# Fitting an antibody to a galectin surface

The surface we are looking at is a stretch of β-sheet and its bordering loops, where hydrophobic side chains lie between basic and acidic ones. It belongs to a galectin from the dolphin family, Delphinidae, and our binder is an antibody Fv.

Target: MPPVYTLPHKISPVNGFEVGTVLRIRGVVPKDAARFYINLLCSDDPDSDIVLHFNPRLDESSVVMNTWKCGEWGLEELGFGPAFQRGERFDMLIIAQKDGFQVVIGDEEYHHYRYRISPERAFRCEVGGDVQLEFVKLF

Starting design: VH: QVQLQESGPGLVKPSETLSLTCTVSGFSFSFPRIHWVRQAPGKGLEWLGVIRLDGSTTYNTPFTSRLTISVDTSKNQFSLKLSSVTAADTAVYYCARSDNSGLYHWGQGTLVTVSS VL: EIVLTQSPDFQSVTPKEKVTITCRASQSVVILLHWYQQKPDQSPKLLIKHADEPVSGIPSRFSGSGSGTDFTLTINSLEAEDAATYYCQQAFNRPKTFGQGTKLEIK

Predicted starting complex, target first:
């Protein structure tokens, strides 16, 4: 049986999100899902800066990405086309590259998110909302 | 169960356009991607490109000027056209589908020979 | 373009032997490396995805390992039906590319 994750799930990379760091997430979107998120956080504080907020919204058929910096959201970036479907499995990577995060979903380059906060400041990853995690790994 | 079948003429004259159809049937995923891969006789696999249901495509660089991949969603048909063919384009042509990772479903392939 | 180089190009093998095929990428593909089997006159068949994850229905004698630039496909106890050409394929960057293939034949 695959392991069952309790949400929100938090992991802390040993060296932050240096260039070359890869976050892999495999999961299932529940049949009644509204939204779930992946946050790359600067700290454990409730008002931590969020280096990357990656937010699939099944109720809007969209994927929203943004940064929370100094108490404010920046401009939203939208992923092209729906990448997640209720009741279906997904397998994705978030890859720290030189100038941004490369998001890959299902062997397809999905979105390149240019850094607004240095990725080395992201020492924690949190996954929560309407998702059933099967696998989360940093390497 | 997903099934893919390639069809088209087996012989094409040099300088003409190679035209193939891939018909997809069976179980449907929300975001299928159809890839085209070819294999010259006795040679390895060469990726040509991919098309998504919204019609967007990505082509392998050497083929960008000659290759067109398209979709007719009303017929669940994907098409490949390769213009200005030469003997080097003689190959078995496959269509294949990816949903999560890897090319999980392949057609049987169709041999296209470029000859006068 | 990421070039994948397989070793060996060809190998004559005896049933029940352990066989190892390697795939080296010209730059890191992380874990986005897949293995395919192609038997004579057949379409390729996906064996291993993401370097080490066997596809459902694949015999347990097949396994994969590696990350970054160096990958291995292992057949622990070769069967006669495993005579085929094996390809690695990277899905990290466009264009998607295949290795040149490794042909296994039964002695």
């Amino acid at each position: 049986m695959p392991p069952v994750y309790t949400l929100p799930h938090k992991i802390s990379p040993v060296n932050g999100f240096e260039v070359g760091t890869v976050l892999r997430i495999r999961g299932v979107v529940p049949k009644d899902a509204a939204r779930f998120y992946i946050n790359l956080l600067c700290s454990d504080d409730p008002d931590s800066d969020i280096v990357l907020h990656f937010n699939p919204r099944l109720d809007e058929s969209s994927v929203v990405m943004n940064t929370w910096k100094c108490g404010e959201w920046g401009l939203e970036e939208l992923g092209f086309g729906p990448a997640f479907q209720r009741g279906e499995r997904f397998d994705m990577l978030i890859i720290a590259q030189k100038d941004g995060f490369q998001v890959v979903i299902g062997d397809e380059e999905y979105h390149h998110y240019r850094y607004r906060i240095s990725p080395e400041r992201a020492f924690r990853c949190e996954v929560g909302g309407d998702v059933q995690l099967e696998f989360v790994k940093l390497f | 169960q997903v099934q893919l079948q390639e069809s088209g003429p087996g012989l094409v004259k040099p300088s003409e356009t190679l035209s193939l159809t891939c018909t997809v049937s069976g179980f449907s995923f929300s975001f299928p991607r159809i890839h085209w891969v070819r294999q010259a006789p006795g040679k390895g696999l060469e990726w040509l490109g991919v098309i998504r249901l919204d019609g967007s495509t990505t082509y392998n660089t050497p083929f960008t000027s000659r290759l067109t991949i398209s979709v007719d969603t009303s017929k669940n048909q994907f098409s490949l056209k390769l213009s200005s063919v030469t003997a080097a384009d003689t190959a078995v042509y496959y269509c294949a589908r990816s949903d999560n990772s890897g090319l999980y479903h392949w057609g049987q392939g169709t041999l296209v020979t470029v000859s006068s | 373009e990421i070039v994948l180089t397989q070793s060996p190009d060809f190998q004559s093998v005896t049933p029940k032997e352990k066989v190892t095929i390697t795939c080296r990428a010209s730059q890191s593909v992380v874990i986005l490396l897949h293995w395919y089997q192609q038997k004579p006159d057949q379409s390729p068949k996906l064996l291993i995805k993401h370097a080490d994850e066997p596809v459902s229905g694949i015999p347990s004698r097949f396994s994969g390992s590696g990350s970054g630039t160096d990958f291995t496909l292992t057949i622990n106890s070769l069967e006669a039906e495993d005579a085929a050409t094996y390809y690695c394929q990277q899905a990290f960057n466009r264009p998607k590319t295949f290795g040149q293939g490794t042909k296994l034949e039964i002695k």

H: and L: mark the binder's heavy and light chains, and target residues have no prefix. Numbering is sequential along each chain. Every structure and outcome here comes from computation, with nothing measured at the bench.

## 1. H:N100L

We begin in CDR-H3, where H:N100 makes a backbone hydrogen bond with D107. Leucine outperforms it in silico and gives us the current lead. It rests against R89 and F90, suggesting that nonpolar contact is worth more here than the lost bond.

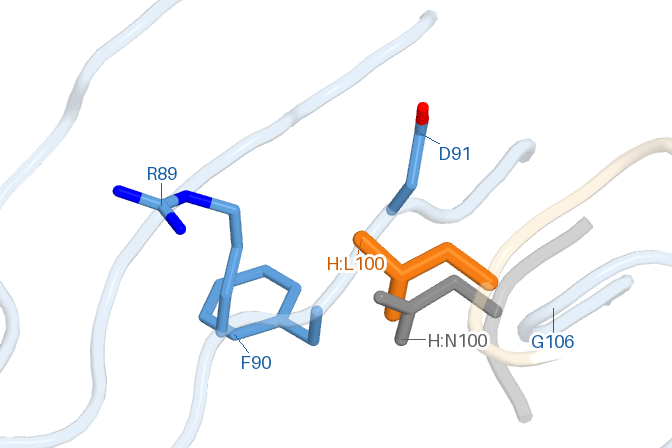
H:N100L near R89, F90 and D91, with the old side chain gray, the new one orange and target residues blue. Here and below, any dashes link polar atoms that lie close in one sampled model; the description keeps to bonds found in a majority of the models.

## 2. L:V30I + L:H50E + L:A91Q

L:V30 touches V22 and I95, L:H50 hydrogen-bonds to R24, and L:A91 sits against D107. Changed together, they give a design that greatly underperforms in silico. No reliable binding arrangement emerges, and we cannot single out a culprit.

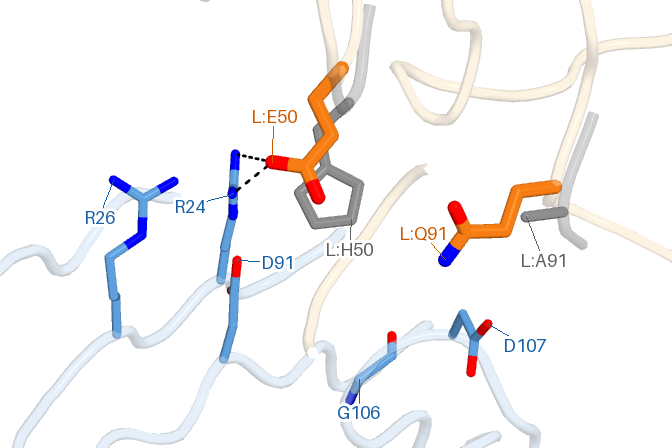
L:H50E + L:A91Q near R24, R26, D91 and D107.

## 3. L:V30G

Glycine removes the side chain that meets V22 and I95. This variant underperforms in silico by a wide margin, and its placement becomes uncertain. Lost hydrophobic contact or a floppier loop could be responsible.

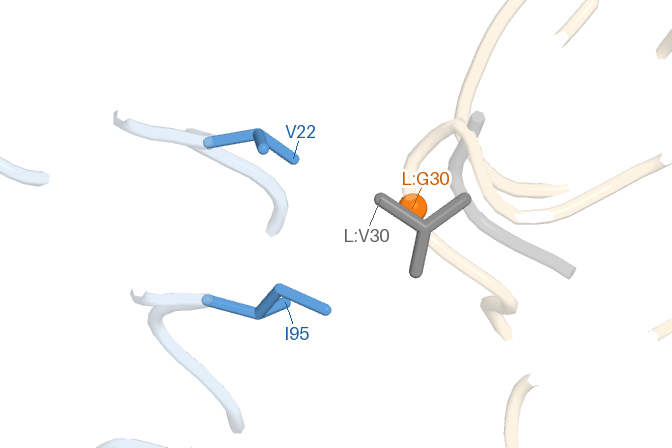
L:V30G beside V22 and I95.

## 4. H:L100R

Next, arginine replaces the leucine lying against R89 and F90. In silico, it heavily underperforms the current lead. No convincing complex forms, plausibly because the long, positive side chain is repelled by R89.

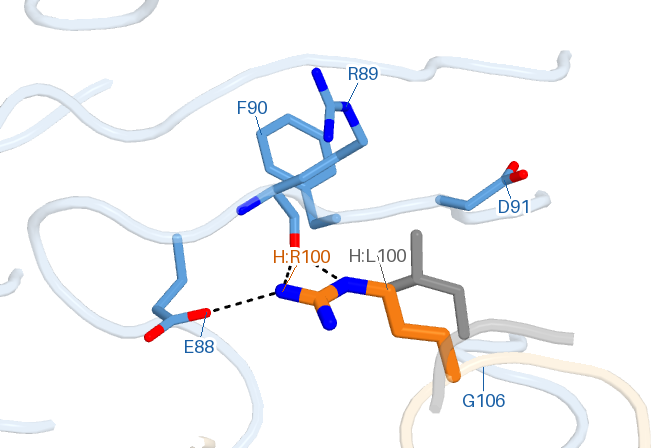
H:L100R near E88, R89 and F90.

## 5. H:R52H + L:E53Q + L:N93H

H:R52 forms a salt bridge with E108, L:E53 pairs with R24 and R26, and L:N93 grazes E109. The combination underperforms sharply in silico, leaving no dependable docking. Losing charge pairs is a reasonable explanation, though no substitution is isolated.

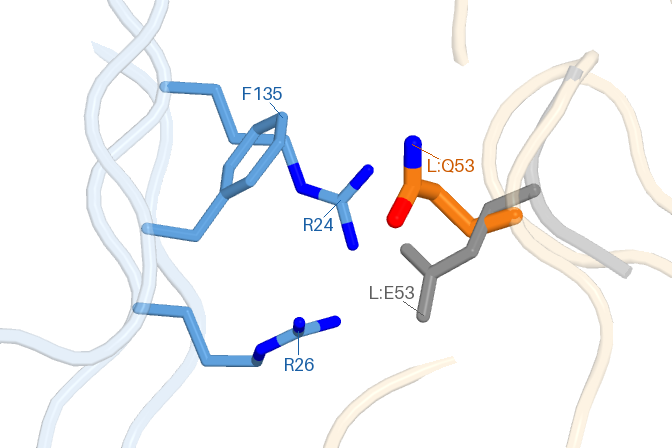
L:E53Q near R24, R26 and F135.

## 6. H:F29H + L:V30M + L:A91N

Here H:F29 skims E88, L:V30 meets V22 and I95, and L:A91 adjoins D107. The variant underperforms in silico, falling far behind. Without a trustworthy structure, we cannot divide the loss among the substitutions.

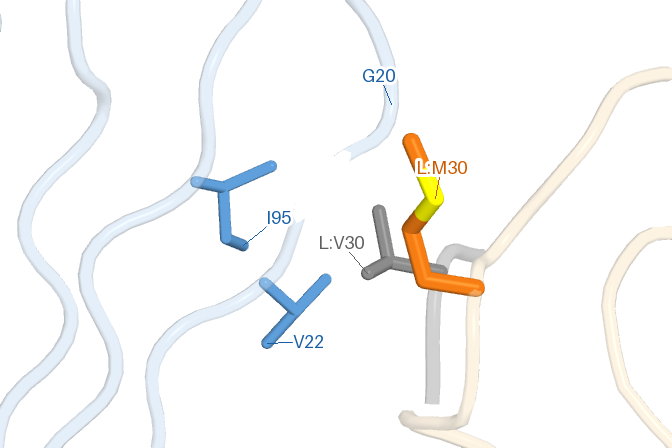
L:V30M near G20, V22 and I95.

## 7. L:V30Y

Now tyrosine takes the valine's place over V22 and I95. It greatly outperforms the current lead in silico and is carried forward. The ring keeps those contacts and reaches G20, probably covering the hydrophobic patch more fully. Elsewhere, H:F31 gains contact with Q85 and L:I31 with R24, although L:K49 also approaches the like-charged R24.

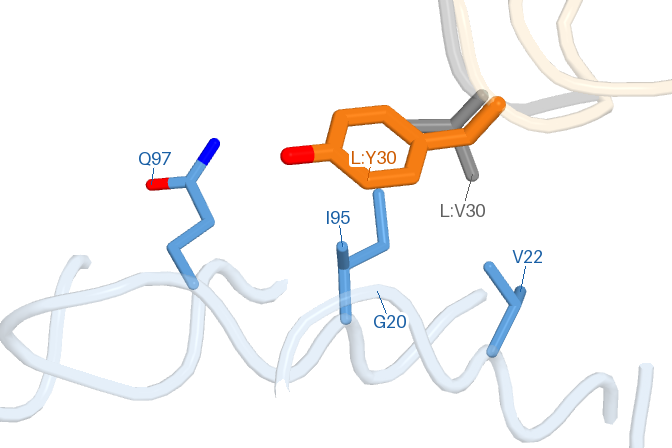
L:V30Y near G20, V22, I95 and Q97.

## 8. H:F29S

H:F29, which only brushes E88, becomes serine. The result is about level in silico, so phenylalanine stays. Serine's contact is just as faint, suggesting that the ring contributes little.

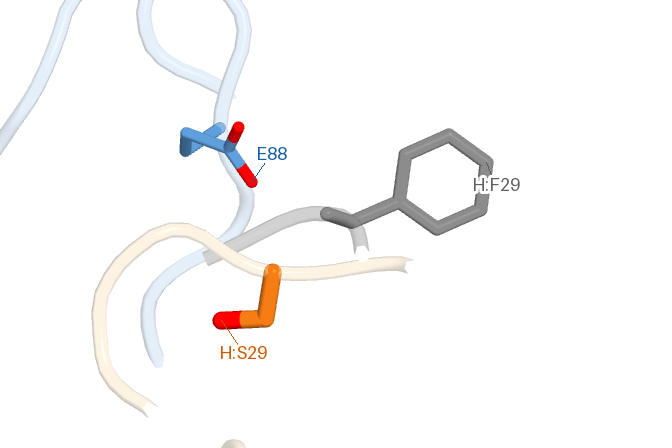
H:F29S beside E88.

## 9. L:A91D

Aspartate replaces the alanine nestled against D107. The design underperforms severely in silico and has no well-defined position on the target. Crowding one carboxylate against another is the likely problem.

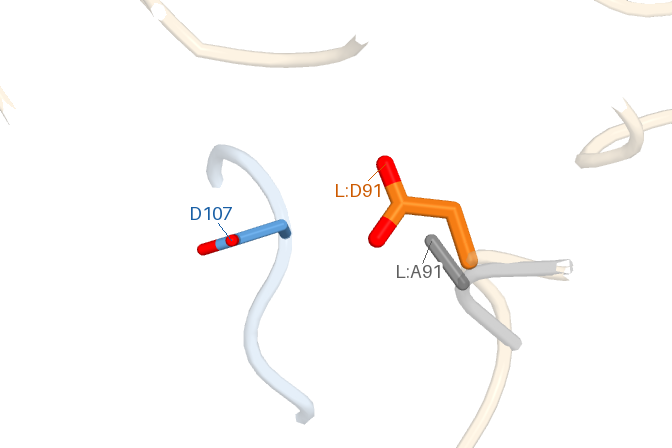
L:A91D beside D107.

## 10. H:F29T

We return to H:F29 and its glancing contact with E88, this time with threonine. It roughly ties the current lead in silico and is not kept. The contact remains marginal, and H:S30 loses its backbone hydrogen bond to E88 without evident cost.

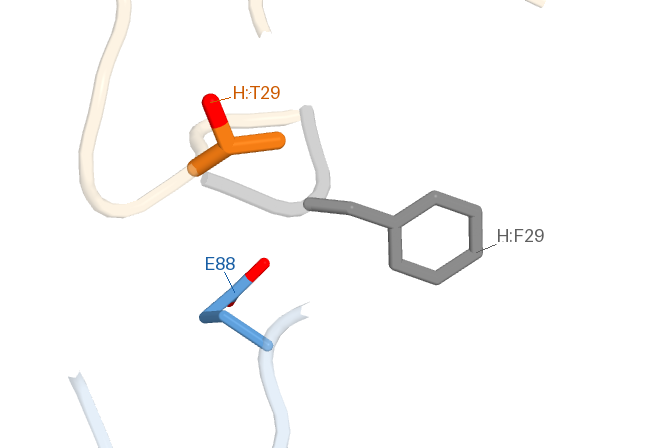
H:F29T beside E88.

## 11. H:F31Q

Further along CDR-H1, glutamine replaces a phenylalanine that leans on P82 and Q85. Performance in silico is essentially unchanged, and the current lead stands. Glutamine merely brushes P82, Q85 and E88, and the H:S30 backbone bond to E88 disappears. This ring, too, seems dispensable.

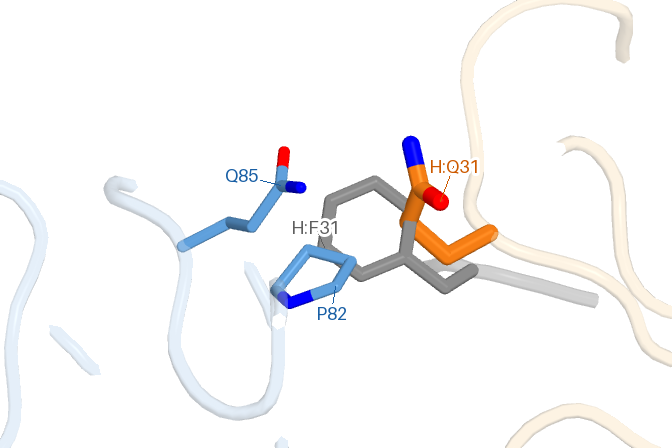
H:F31Q beside P82 and Q85.

## 12. H:F31N

The same phenylalanine, still against P82 and Q85, now becomes asparagine. This design outperforms in silico and takes over as the current lead. Asparagine retains contact with P82. Its shorter amide may fit this loop better than glutamine's, but the contacts alone do not explain the gain.

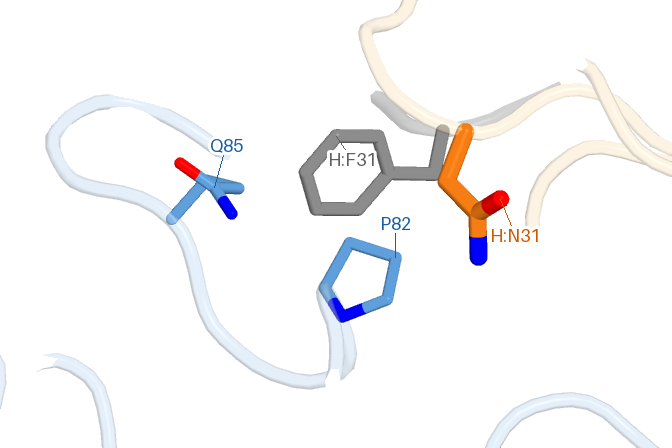
H:F31N beside P82 and Q85.

## 13. H:L100N

What happens if the leucine against R89 and F90 reverts to asparagine? The reversion underperforms in silico, so leucine remains. Asparagine makes only light contact with R89, F90, D91, G106 and D107, supporting the idea that this spot prefers a nonpolar side chain.

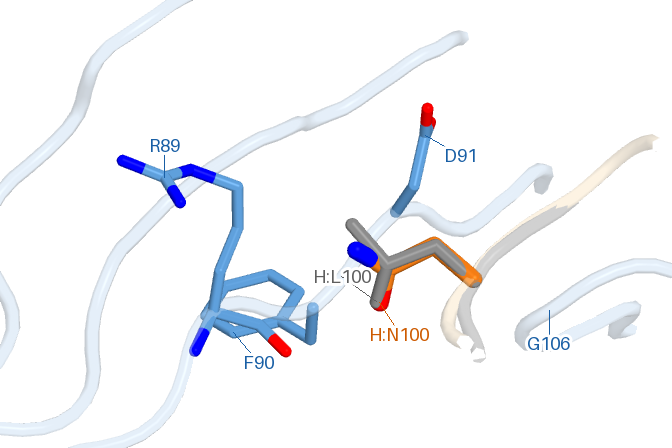
H:L100N near R89, F90, D91 and G106.

## 14. L:Y30R

Arginine replaces the tyrosine covering G20, V22 and I95. It underperforms in silico by a large margin, and the Fv can no longer be placed reliably. Size alone is apparently insufficient, and a charged group probably suits this nonpolar patch poorly.

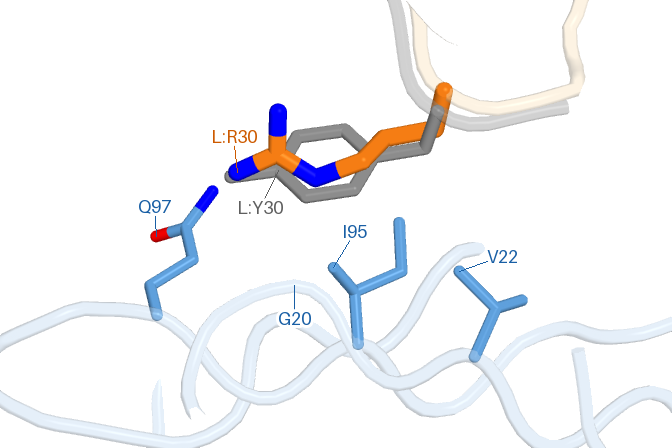
L:Y30R near G20, V22, I95 and Q97.

## 15. L:H34P

L:H34 hydrogen-bonds to D107, and here it becomes proline. In silico, the variant strongly underperforms. Proline makes no lasting target contact, and packing is also lost between H:N31 and P82, H:R33 and E108, and L:L32 and V104. Beyond removing a hydrogen bond, proline may distort the backbone and shift how the Fv sits.

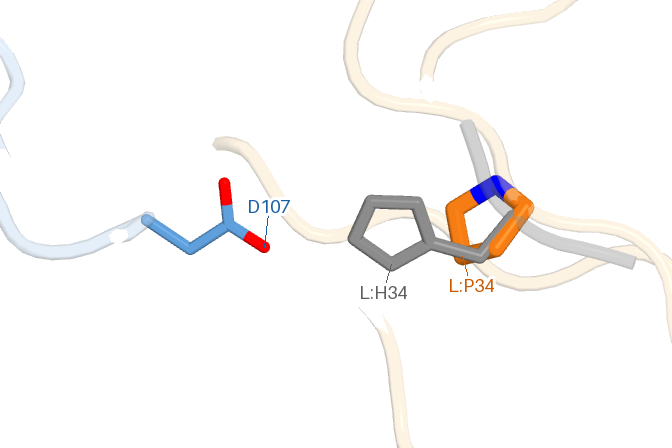
L:H34P beside D107.

## 16. L:E53D + L:R94K + L:P95I

L:E53 bridges to R24 and R26 but lies near the acidic D91, while L:R94 and L:P95 have no consistent target contact. Together the substitutions outperform the current lead in silico, and all are kept.

L:D53 preserves the salt bridges, settles against R24 and is no longer close to D91. L:K94 and L:I95 still do not engage the target steadily. Reduced repulsion is plausible, but an indirect effect through CDR-L3 could also account for the gain.

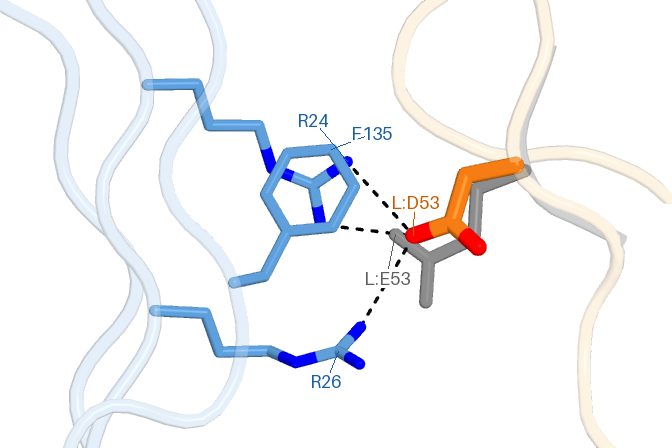
L:E53D near R24, R26 and F135.

## 17. L:Y30F

This substitution removes the hydroxyl from the ring over G20, V22 and I95. The two designs are comparable in silico, and tyrosine stays. Phenylalanine touches the same residues, so the ring itself probably supplies the benefit.

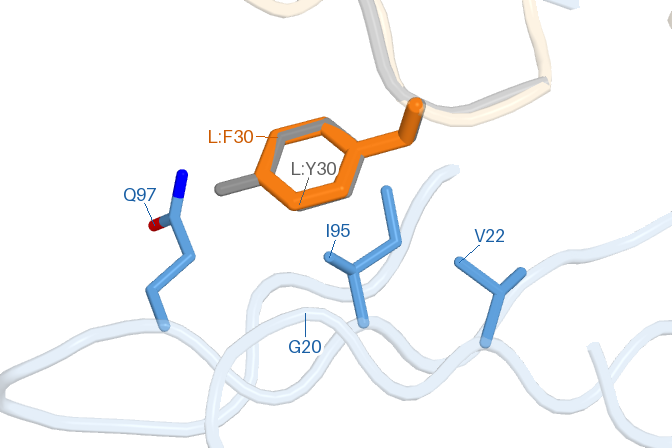
L:Y30F near G20, V22, I95 and Q97.

## What this target wants

The best design overall comes from trial 16 and carries H:F31N + H:N100L + L:V30Y + L:E53D + L:R94K + L:P95I. It far outperforms the start in silico, with a confidently predicted interface.

Final design: VH: QVQLQESGPGLVKPSETLSLTCTVSGFSFSNPRIHWVRQAPGKGLEWLGVIRLDGSTTYNTPFTSRLTISVDTSKNQFSLKLSSVTAADTAVYYCARSDLSGLYHWGQGTLVTVSS VL: EIVLTQSPDFQSVTPKEKVTITCRASQSVYILLHWYQQKPDQSPKLLIKHADDPVSGIPSRFSGSGSGTDFTLTINSLEAEDAATYYCQQAFNKIKTFGQGTKLEIK

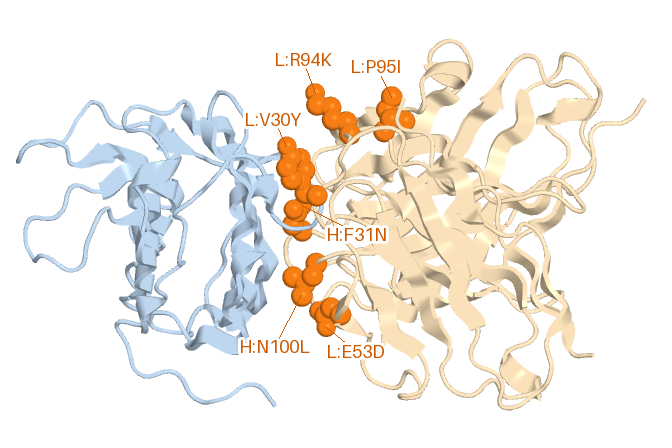
The final complex, with the target pale blue, the binder pale orange and side chains that differ from the start as orange spheres.

So what do the predictions favor? First, nonpolar cover: an aromatic ring at L:30 over G20, V22 and I95, and leucine at H:100 against R89 and F90. L:I31, L:L32 and L:F92 extend that cover in the model, though no trial varies them.

Second, they favor complementary polar partners. H:R33 and H:R52 meet E108, L:D53 meets R24 and R26, L:H50 bonds to R24, and L:D52 pairs with K137. D107 takes hydrogen bonds from L:H34, L:K96 and the backbone of H:G102, with the small, neutral L:A91 alongside. At the edge, asparagine is preferred at H:31, where the final model shows it bonding to the backbone of P82, while H:29 tolerates serine or threonine.

The predictions argue against glycine or arginine at L:30, arginine at H:100, aspartate at L:91 and proline at L:34. Removing the salt bridges also looks risky, although that evidence comes only from combined substitutions.